Target: transcriptional regulator, TetR family, from Bacteria (the sequence may be one domain of it): MSNLTGYELTHKNIIDSGKKHFLKYGYERSNLRKICKDAGVTTGAFYRHFQDKEDLFVSLVQPLAEEILSFYAKFEKKSFESLDKNHTEKLAEINVNGSIESALYMFQRKEIFELLLYKAYGTKYDNFIEKLVELEDKNRKKAMQVFSDKKGEYINIPDETIHLLDHSYINALCEIVVHSKSENEVRTNANIVARFFNEGWRKLRGF
Starting binder, a 77-residue minibinder: SEEEIRILKEQFAKQLRKLPELKAKLAEAIASDDGSEENREKIRKLRIQIYEVSEFASGLFEDLIAAIREERRRRRR

Computed backbone of the complex, before any changes:
Amino acid sequence: MSNLTGYELTHKNIIDSGKKHFLKYGYERSNLRKICKDAGVTTGAFYRHFQDKEDLFVSLVQPLAEEILSFYAKFEKKSFESLDKNHTEKLAEINVNGSIESALYMFQRKEIFELLLYKAYGTKYDNFIEKLVELEDKNRKKAMQVFSDKKGEYINIPDETIHLLDHSYINALCEIVVHSKSENEVRTNANIVARFFNEGWRKLRGF
Amino acid sequence: SEEEIRILKEQFAKQLRKLPELKAKLAEAIASDDGSEENREKIRKLRIQIYEVSEFASGLFEDLIAAIREERRRRRR
């Protein structure tokens, strides 16, 4: 029968204290020595677990960051497969359902999501939202080229407008995750937002 | 423990090594000050950085001394 070692308990206490401080103050304004004090550990003991303050922050958010990028890659693949097969009804279903499921997943991890998207200034995850928007921009431009080829007409939407709309969409979903009080609220609002943007894009491209 | 002492010595030295570079950047920014708001903000940020590094180094030194005293206590039996 195993027990929680002193190492494992100390590790948990550091993570819990770090998460609390990062949520309250953000990464940059959080004080490592105060995190250690609140965790009931010496600064020396902290360094047995993490290399520095950023290592602690990254350990909290990296798994979610990787999962978000994985969701993005998965739904991108499904969306382009439907688009290549001219399954317009299935494409809308994939996009709306993907947005809802992603939002629910992130809501279940709301505190870590808030750290990653809004509290990461000064870390390698600084401005992670812009990374997501850039991925959406690339996918949008690629999709617009496929639609132009199918229609036989050039669909000319300026890159800056694509960026603006993608940024608005990503931020709307992030706001739903952070400010909602229940999974039902997330599901309802993400469905509305995803349908709004999907139909807006349909109108702009003409089909 | 001796491991904690070693780690704290390394972290303390790491912080101290940051100060000459920051102080050199500050001196350069002061010497090349053109009175612009951009340059004044650069000087302000460097002064804050130097203060913050110095304060953290002082805290690490205190922690190092405490770790040394605890290790000496453990060895007196």
């Amino acid at each position: 029968m195993s027990n929680l070692t002193g190492y494992e308990l100390t590790h948990k206490n550091i993570i819990d204290s770090g998460k609390k401080h990062f949520l309250k103050y953000g990464y940059e304004r959080s004080n490592l020595r105060k995190i250690c004090k609140d965790a009931g550990v010496t600064t020396g003991a902290f360094y047995r677990h993490f290399q520095d303050k950023e290592d602690l922050f990254v350990s909290l958010v990296q798994p979610l960051a990787e999962e978000i990028l994985s969701f993005y890659a998965k739904f991108e693949k499904k969306s382009f497969e439907s688009l290549d097969k001219n399954h317009t009804e299935k494409l809308a279903e994939i996009n709306v359902n993907g947005s809802i499921e992603s939002a629910l997943y992130m809501f279940q991890r709301k505190e870590i999501f808030e750290l990653l998207l809004y509290k990461a200034y000064g870390t390698k995850y600084d401005n992670f939202i812009e990374k997501l928007v850039e991925l959406e921009d690339k996918n949008r431009k690629k999709a617009m080229q496929v639609f132009s080829d199918k229609k036989g007409e050039y669909i000319n939407i300026p890159d800056e407008t694509i960026h603006l709309l993608d940024h608005s969409y990503i931020n709307a979903l992030c706001e739903i995750v952070v400010h909602s009080k229940s999974e039902n609220e997330v599901r309802t609002n993400a469905n509305i937002v995803a349908r709004f943007f999907n139909e807006g894009w349909r109108k702009l491209r003409g089909f | 423990s001796e491991e904690e002492i070693r780690i704290l010595k390394e972290q303390f030295a790491k912080q101290l090594r940051k100060l000459p570079e920051l102080k050199a950047k500050l001196a350069e920014a002061i010497a090349s000050d053109d009175g612009s708001e951009e340059n004044r903000e650069k000087i302000r940020k460097l002064r804050i950085q130097i203060y913050e590094v110095s304060e953290f180094a002082s805290g690490l030194f205190e922690d190092l001394i405490a770790a040394i005293r605890e290790e000496r206590r453990r060895r007196r039996r």

Nobody has measured binding here; every structure and every effect described below is computed by a structure prediction model.

## E4M/D63W

The starting design is the first running best. Its Glu4, on helix 1, packs on the target's Gly44 and Arg48, forms a salt bridge with Arg48 and hydrogen-bonds to the backbone of Ala45. Asp63, on helix 2, pairs with the target's Arg33 and touches Thr43. The substitutions make these Met4 and Trp63.

The E4M/D63W variant looks like a much worse binder than the running best, by prediction, and is dropped. The model no longer places the binder with any confidence, so there are no new contacts to read. Both substitutions remove an acid facing an arginine, which probably hurts, but the pair cannot be separated.

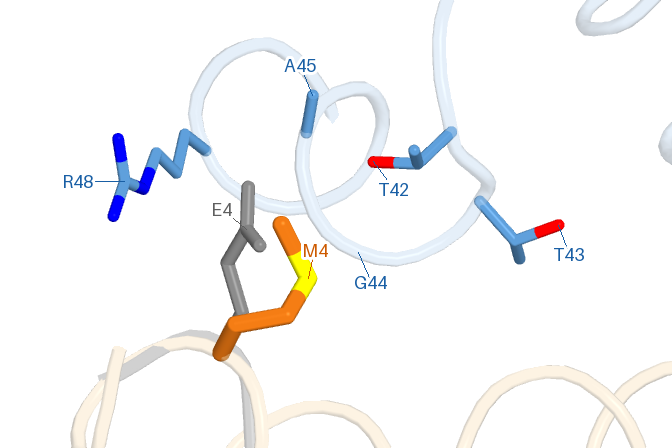
E4M laid onto the earlier design's pose, near target residues Thr42, Thr43, Gly44, Ala45 and Arg48 (old side chain gray, new one orange, target blue). Here and below, any dashes link polar atoms that lie close in one sampled model; some don't hold up in repeat predictions, and the text doesn't count them.

## Q11E/G59A

Gln11, on helix 1, packs on the target's Tyr47, and here it becomes Glu. Gly59, on helix 2, only grazes the target's Arg33, and it becomes Ala.

Q11E/G59A, applied to this binder, is predicted to yield a much looser binder of the target, so the starting design stays. Again the complex has no reliable placement. One possible reason is that Glu brings a charge to a spot where a neutral side chain had rested on an aromatic ring, though G59A may share the blame.

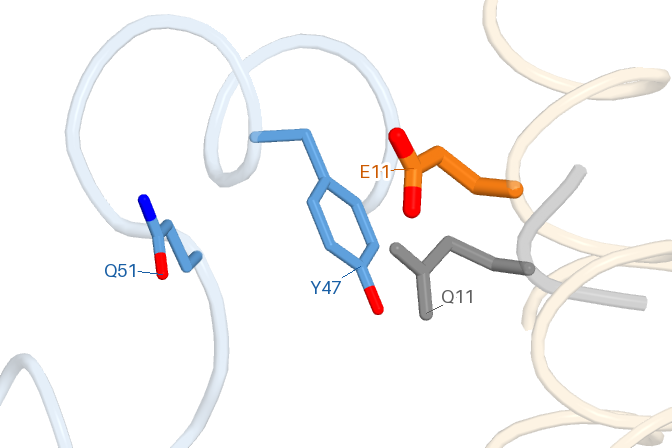
Q11E, with target residues Tyr47 and Gln51.

## E4A/L8F

Glu4 is substituted again, this time by Ala, which gives up its contacts with Gly44, Ala45 and Arg48. Leu8, one helical turn along, packs on the target's Thr43 and Gly44 and becomes the bulkier Phe.

Predicted consequence of E4A/L8F: severely weakened binding. The running best is unchanged. No dependable pose emerges here either. Ala cannot pair with Arg48, which may explain part of the loss; whether Phe8 also clashes is something this pair cannot tell us.

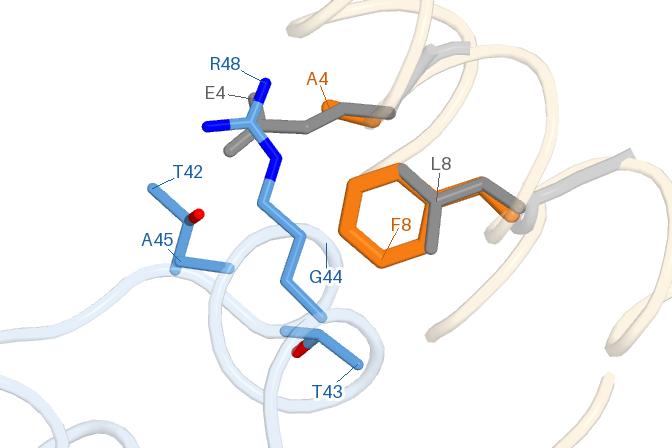
E4A and L8F laid onto the earlier design's pose, near target residues Thr42, Thr43, Gly44, Ala45 and Arg48.

## I7F/P20A

Ile7, on helix 1, packs on the target's Tyr47 and becomes Phe. Pro20, near the far end of the same helix, has no steady contact with the target and becomes Ala.

With I7F/P20A in place, the binder is predicted to outperform the running best, and both substitutions are carried forward. Phe7 now covers Arg48 as well as Tyr47. The whole pose shifts: Gln15 hydrogen-bonds to Tyr47, while Glu41 and Lys45 reach Tyr121. In exchange, Leu8 leaves Gly44 and Asp63 loses its side-chain links to Arg33 and Thr43. The larger nonpolar surface of Phe7 may help, but P20A came with it and the credit stays shared.

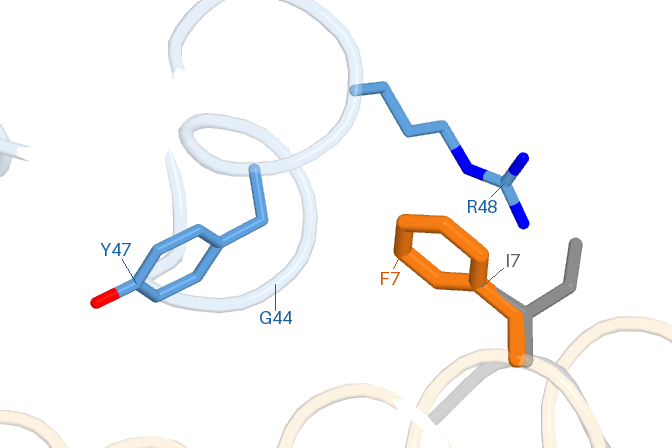
I7F, with the old binder laid onto the new pose, near target residues Gly44, Tyr47 and Arg48.

## E52N

Glu52, on helix 2, forms a salt bridge with the target's Lys53. The substitution keeps a polar side chain but removes its charge.

Summary for E52N: a predicted setback, and it is not kept. Asn52 hydrogen-bonds to the backbone of the target's Glu28 instead. Nearby, Glu55 loses its hydrogen bond to Asn31, and Phe56 no longer packs on Arg33 and Cys36. The likeliest reason is the lost charge pairing with Lys53, which a neutral amide cannot replace.

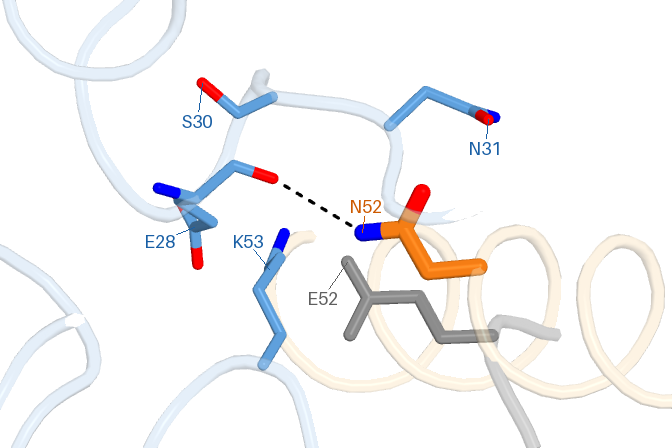
E52N, with target residues Glu28, Ser30, Asn31 and Lys53.

## I48A/E62N

Ile48, on helix 2, packs on the target's Glu28 and is cut back to Ala. Glu62, further along the helix, forms a salt bridge with the target's Arg33 and becomes the neutral Asn.

If I48A/E62N is engineered into this binder, the target is expected to find it a looser partner. The running best stands. Neither new side chain keeps a steady contact, although Glu52 now packs on Lys53. Losing the charge opposite Arg33 is a plausible cause, with the trimmed Ile48 as another.

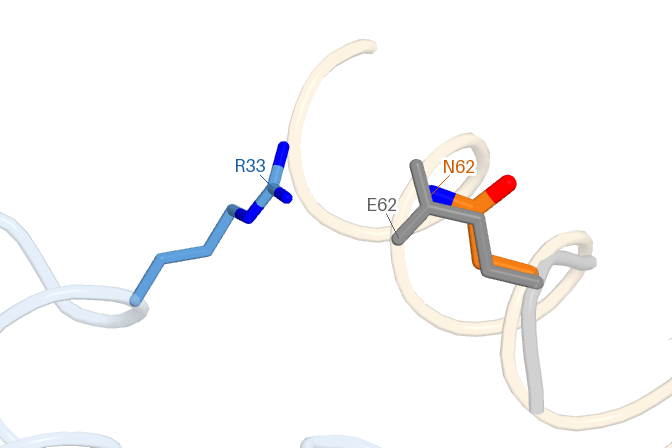
E62N, with target residue Arg33.

## F7H

Phe7, carried forward earlier, packs on the target's Tyr47 and Arg48. His keeps an aromatic ring but a smaller and more polar one.

The F7H variant looks like a much worse binder than the running best, according to the model, and Phe7 is retained. The predicted complex loses its definition, so no contacts can be compared. This single substitution suggests that the spot beside Tyr47 and Arg48 prefers a nonpolar side chain to a polar ring.

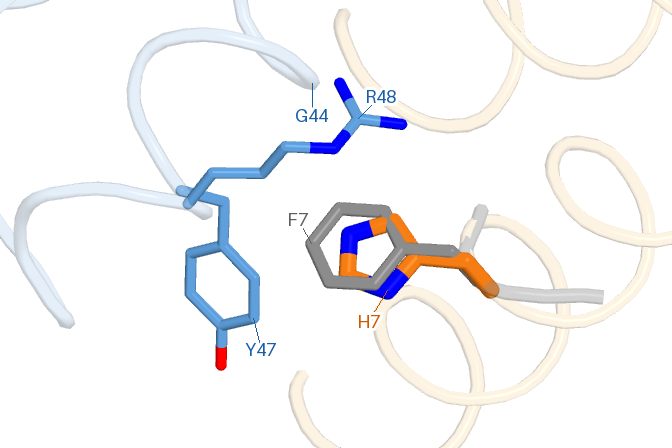
F7H, with target residues Gly44, Tyr47 and Arg48.

## D33N/E55D

Asp33 lies in the loop between the helices, without steady target contact, and becomes Asn. Glu55, on helix 2, hydrogen-bonds to the target's Asn31 and packs on Arg33; it becomes Asp, an acid one carbon shorter.

D33N/E55D, applied to this binder, is predicted to yield a tighter binder of the target, and both substitutions are carried forward. Asp55 gives up Asn31 but forms a salt bridge with Arg33, and the binder's backbone at this position hydrogen-bonds to Arg33 too. That charge pairing is the most visible gain, though D33N cannot be ruled out as a contributor.

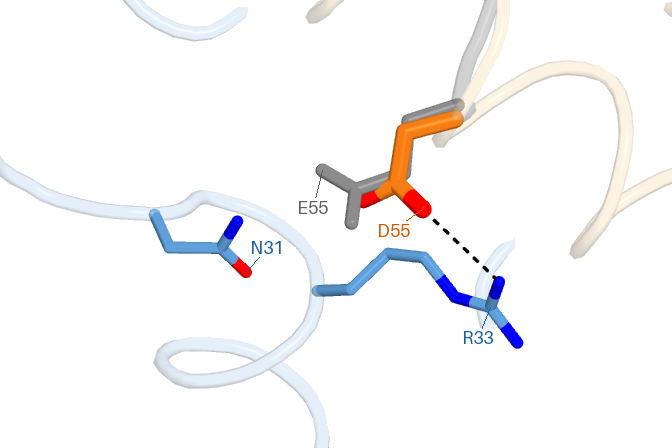
E55D, with target residues Asn31 and Arg33.

## E41V/Y51F

Glu41, near the start of helix 2, hydrogen-bonds to the target's Tyr121 and becomes Val. Tyr51, on the same helix, only brushes Asn31 and becomes Phe, losing its hydroxyl.

Predicted consequence of E41V/Y51F: weakened binding. Neither is kept. Val41 scarcely meets Tyr121, and Phe51 has no steady contact. A new hydrogen bond from the binder's Lys14 to the target's Gln51 does not make up the difference. Val cannot hydrogen-bond through its side chain, which probably matters more than the faint contact lost at position 51.

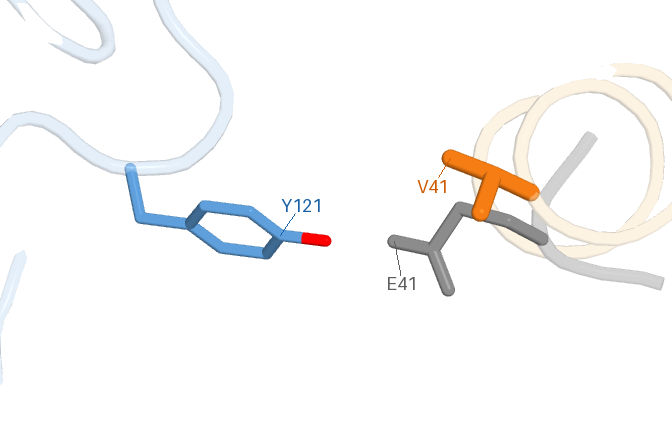
E41V, with target residue Tyr121.

## F56M

Phe56, on helix 2, sits in the middle of the interface, packing on the target's Leu32, Arg33, Cys36, Thr43, Phe46 and Tyr47. Met is also nonpolar, but it is a flexible chain, not a rigid ring.

With F56M in place, the binder is predicted to outperform the running best by a wide margin, and the substitution is carried forward. Met56 keeps Leu32, Arg33, Thr43 and Tyr47 but leaves Cys36 and Phe46. Gln15 loses its hydrogen bond to Tyr47, and Glu52 adds packing on Lys53. The contacts alone do not explain so large a gain; a flexible side chain may simply fit this pocket with less strain.

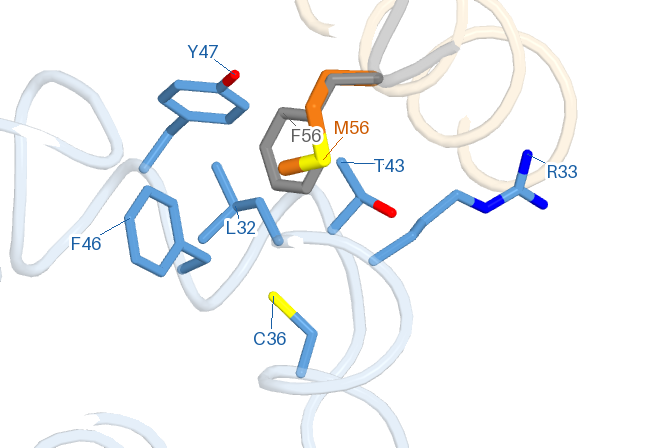
F56M, with target residues Leu32, Arg33, Cys36, Thr43, Phe46 and Tyr47.

## Q15Y/I48R

Gln15, on helix 1, packs on the target's Tyr47 and becomes Tyr. Ile48, which packs on Glu28, becomes the long, positively charged Arg.

Summary for Q15Y/I48R: a large predicted setback, and the running best holds. Tyr15 actually gains hydrogen bonds, to Tyr47 and to the backbone of Gln51. Arg48 still packs on Glu28 but comes near the target's Arg29, and Glu52 loses its packing on Lys53. Repulsion between the two arginines may contribute, but bulk at position 15 is not cleared.

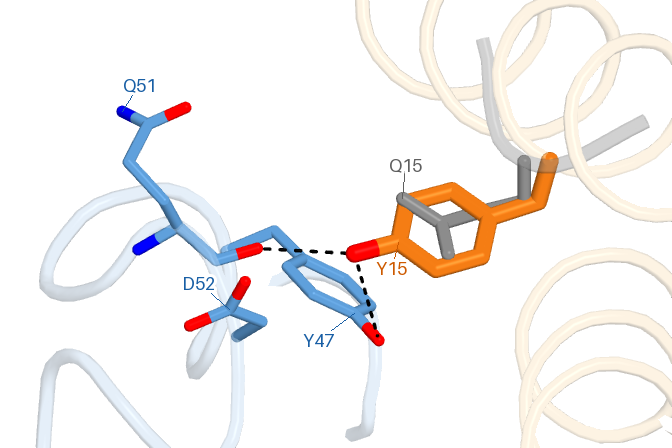
Q15Y, with target residues Tyr47, Gln51 and Asp52.

## K45S

Lys45, on helix 2, packs on the target's Tyr121. Ser is much shorter and uncharged.

If K45S is engineered into this binder, the target is expected to find it an unchanged partner. Lys45 stays in the running best. Ser45 merely grazes Glu28, while Glu41 now packs on Tyr121 and Glu52 on Leu32. These neighboring contacts may compensate for the lost lysine.

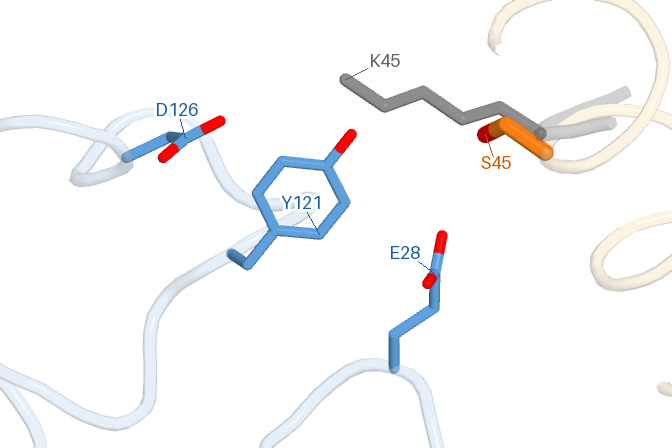
K45S, with target residues Glu28, Tyr121 and Asp126.

## R72I

Arg72 belongs to the arginine-rich tail at the end of helix 2 and has no steady contact with the target. Ile replaces its charge with a nonpolar side chain.

The R72I variant looks like neither a better nor a worse binder than the running best, by prediction, and is not adopted. Ile72 has no steady contact either, so the simplest reading is that this position lies outside the interface.

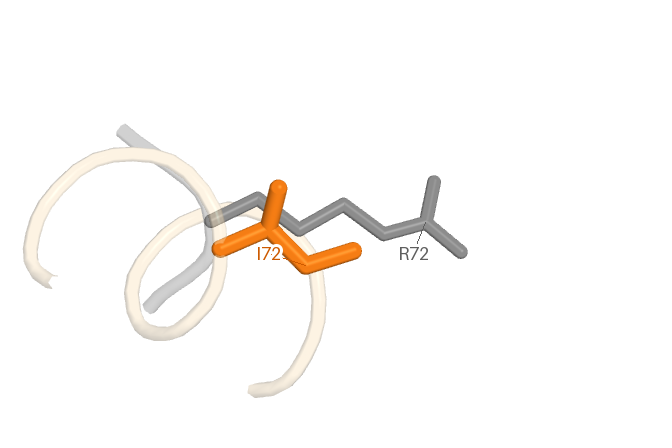
R72I, with no target residue close enough to be drawn.

## F7H/D55G

His returns at position 7, now in the background containing Met56, replacing a Phe that packs on Tyr47 and Arg48. Asp55, which pairs with Arg33, becomes Gly and so loses its side chain altogether.

F7H/D55G, applied to this binder, is predicted to yield a looser binder of the target, and the running best remains. This time the pose survives. His7 still packs on Tyr47 and Arg48 and hydrogen-bonds to the backbone of Gly44; Glu4 pairs with Arg48, and Glu52 packs on Leu32. Gly55 keeps only its backbone hydrogen bond to Arg33. The missing salt bridge is a likely cost, with F7H possibly adding to it.

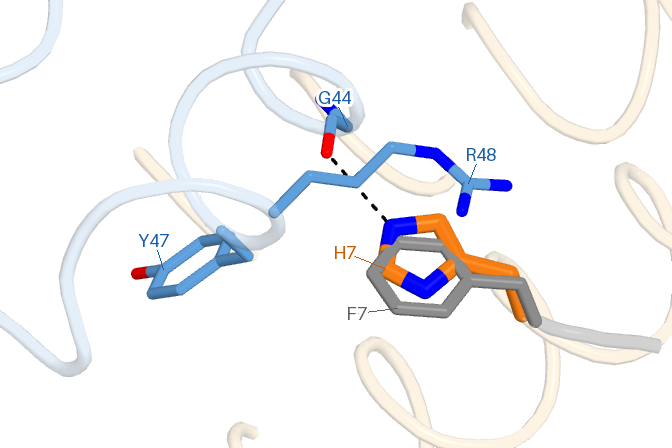
F7H, with target residues Gly44, Tyr47 and Arg48.

## D55E/E62D

Two acids that both pair with the target's Arg33 change length: Asp55 becomes the longer Glu, and Glu62 the shorter Asp.

Predicted consequence of D55E/E62D: preserved binding. The running best keeps its original pair. Glu55 trades the salt bridge for a hydrogen bond to Asn31 and retains the backbone one to Arg33, while Asp62 still pairs with Arg33. Negative charge near Arg33 is conserved, which may be why the exchange costs nothing.

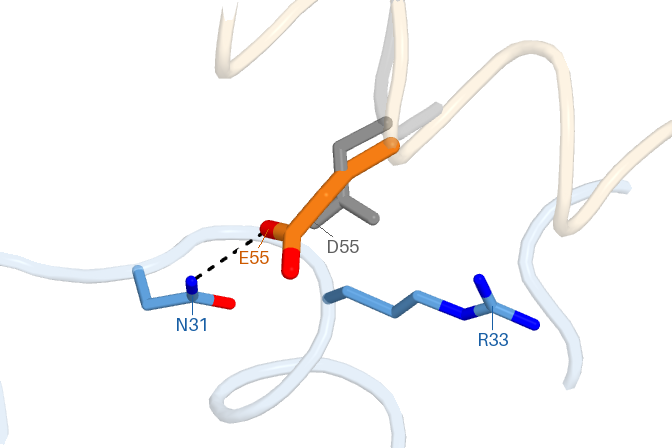
D55E, with target residues Asn31 and Arg33.

## E3L/F7L

Glu3, near the start of helix 1, forms a salt bridge with the target's Arg48. Phe7 packs on Arg48 and Tyr47. Both become Leu.

With E3L/F7L in place, the binder is predicted to match the running best, which is left as it was. Leu3 has no steady contact and Leu7 only skims Arg48, so the visible contacts shrink without a predicted penalty. The contacts do not explain this; at least Leu7 keeps the position nonpolar.

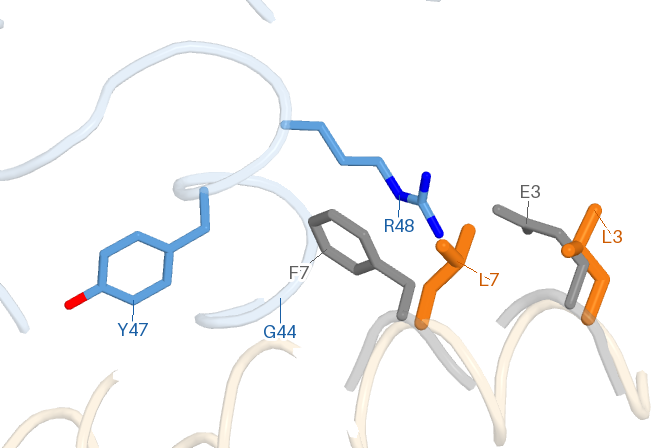
F7L and E3L, with target residues Gly44, Tyr47 and Arg48.

## Q15Y/K45D

Tyr again replaces Gln15, which packs on Tyr47. Lys45, which packs on Tyr121, becomes Asp, reversing its charge.

Summary for Q15Y/K45D: a large predicted setback, and neither substitution is kept. Tyr15 makes the same hydrogen bonds as before, to Tyr47 and the backbone of Gln51. Asp45 leaves Tyr121 and comes near the target's Glu28, where like charges should repel. Since K45S was harmless, the new negative charge is suspect, but so is Tyr15.

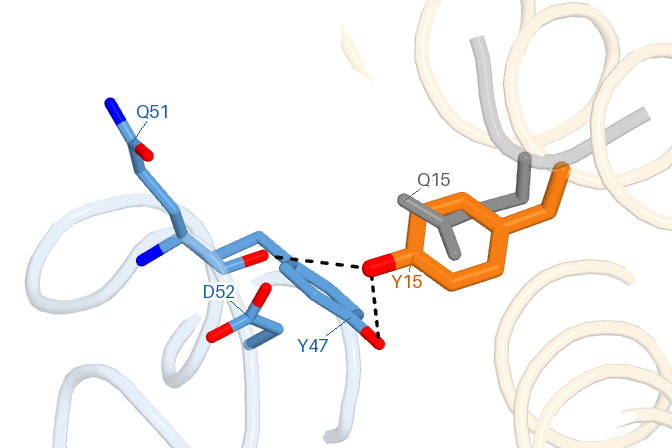
Q15Y, with target residues Tyr47, Gln51 and Asp52.

## The final design

The overall best carries I7F, P20A, D33N, E55D and F56M, and is predicted to bind far better than the starting design: SEEEIRFLKEQFAKQLRKLAELKAKLAEAIASNDGSEENREKIRKLRIQIYEVSDMASGLFEDLIAAIREERRRRRR

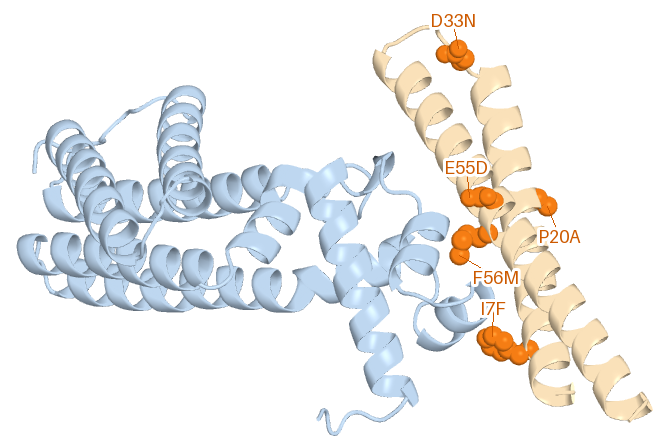
The whole final complex, target pale blue and binder pale orange, with the side chains that differ from the start as orange spheres.

## What this target wants from a binder

The predictions favor two helices that combine a nonpolar center with charges matched to the target's rim. At the center, position 56 favors a flexible nonpolar side chain, Met over Phe, against Leu32, Arg33, Thr43 and Tyr47. Position 7, beside Tyr47 and Arg48, favors a nonpolar residue: Phe serves, Leu seems tolerated, and His does poorly.

Around Arg33, the predictions favor acids at positions 55 and 62, with Asp or Glu apparently acceptable at either. Glu52 suits Lys53, and Glu41 suits Tyr121. Arg48 attracts acids from the start of helix 1, but the evidence is mixed: both variants lacking Glu4 fared badly in the starting pose, each alongside another change, while losing Glu3 later cost nothing visible.

Neutral Gln looks safest at positions 11 and 15, beside Tyr47; Glu11 and Tyr15 appeared only in poor variants, never alone. Near Glu28, position 45 tolerates Lys or Ser, while Asp is best avoided, and Ile48 is better left in place. Tyr15 also warns that added hydrogen bonds do not guarantee a better predicted binder.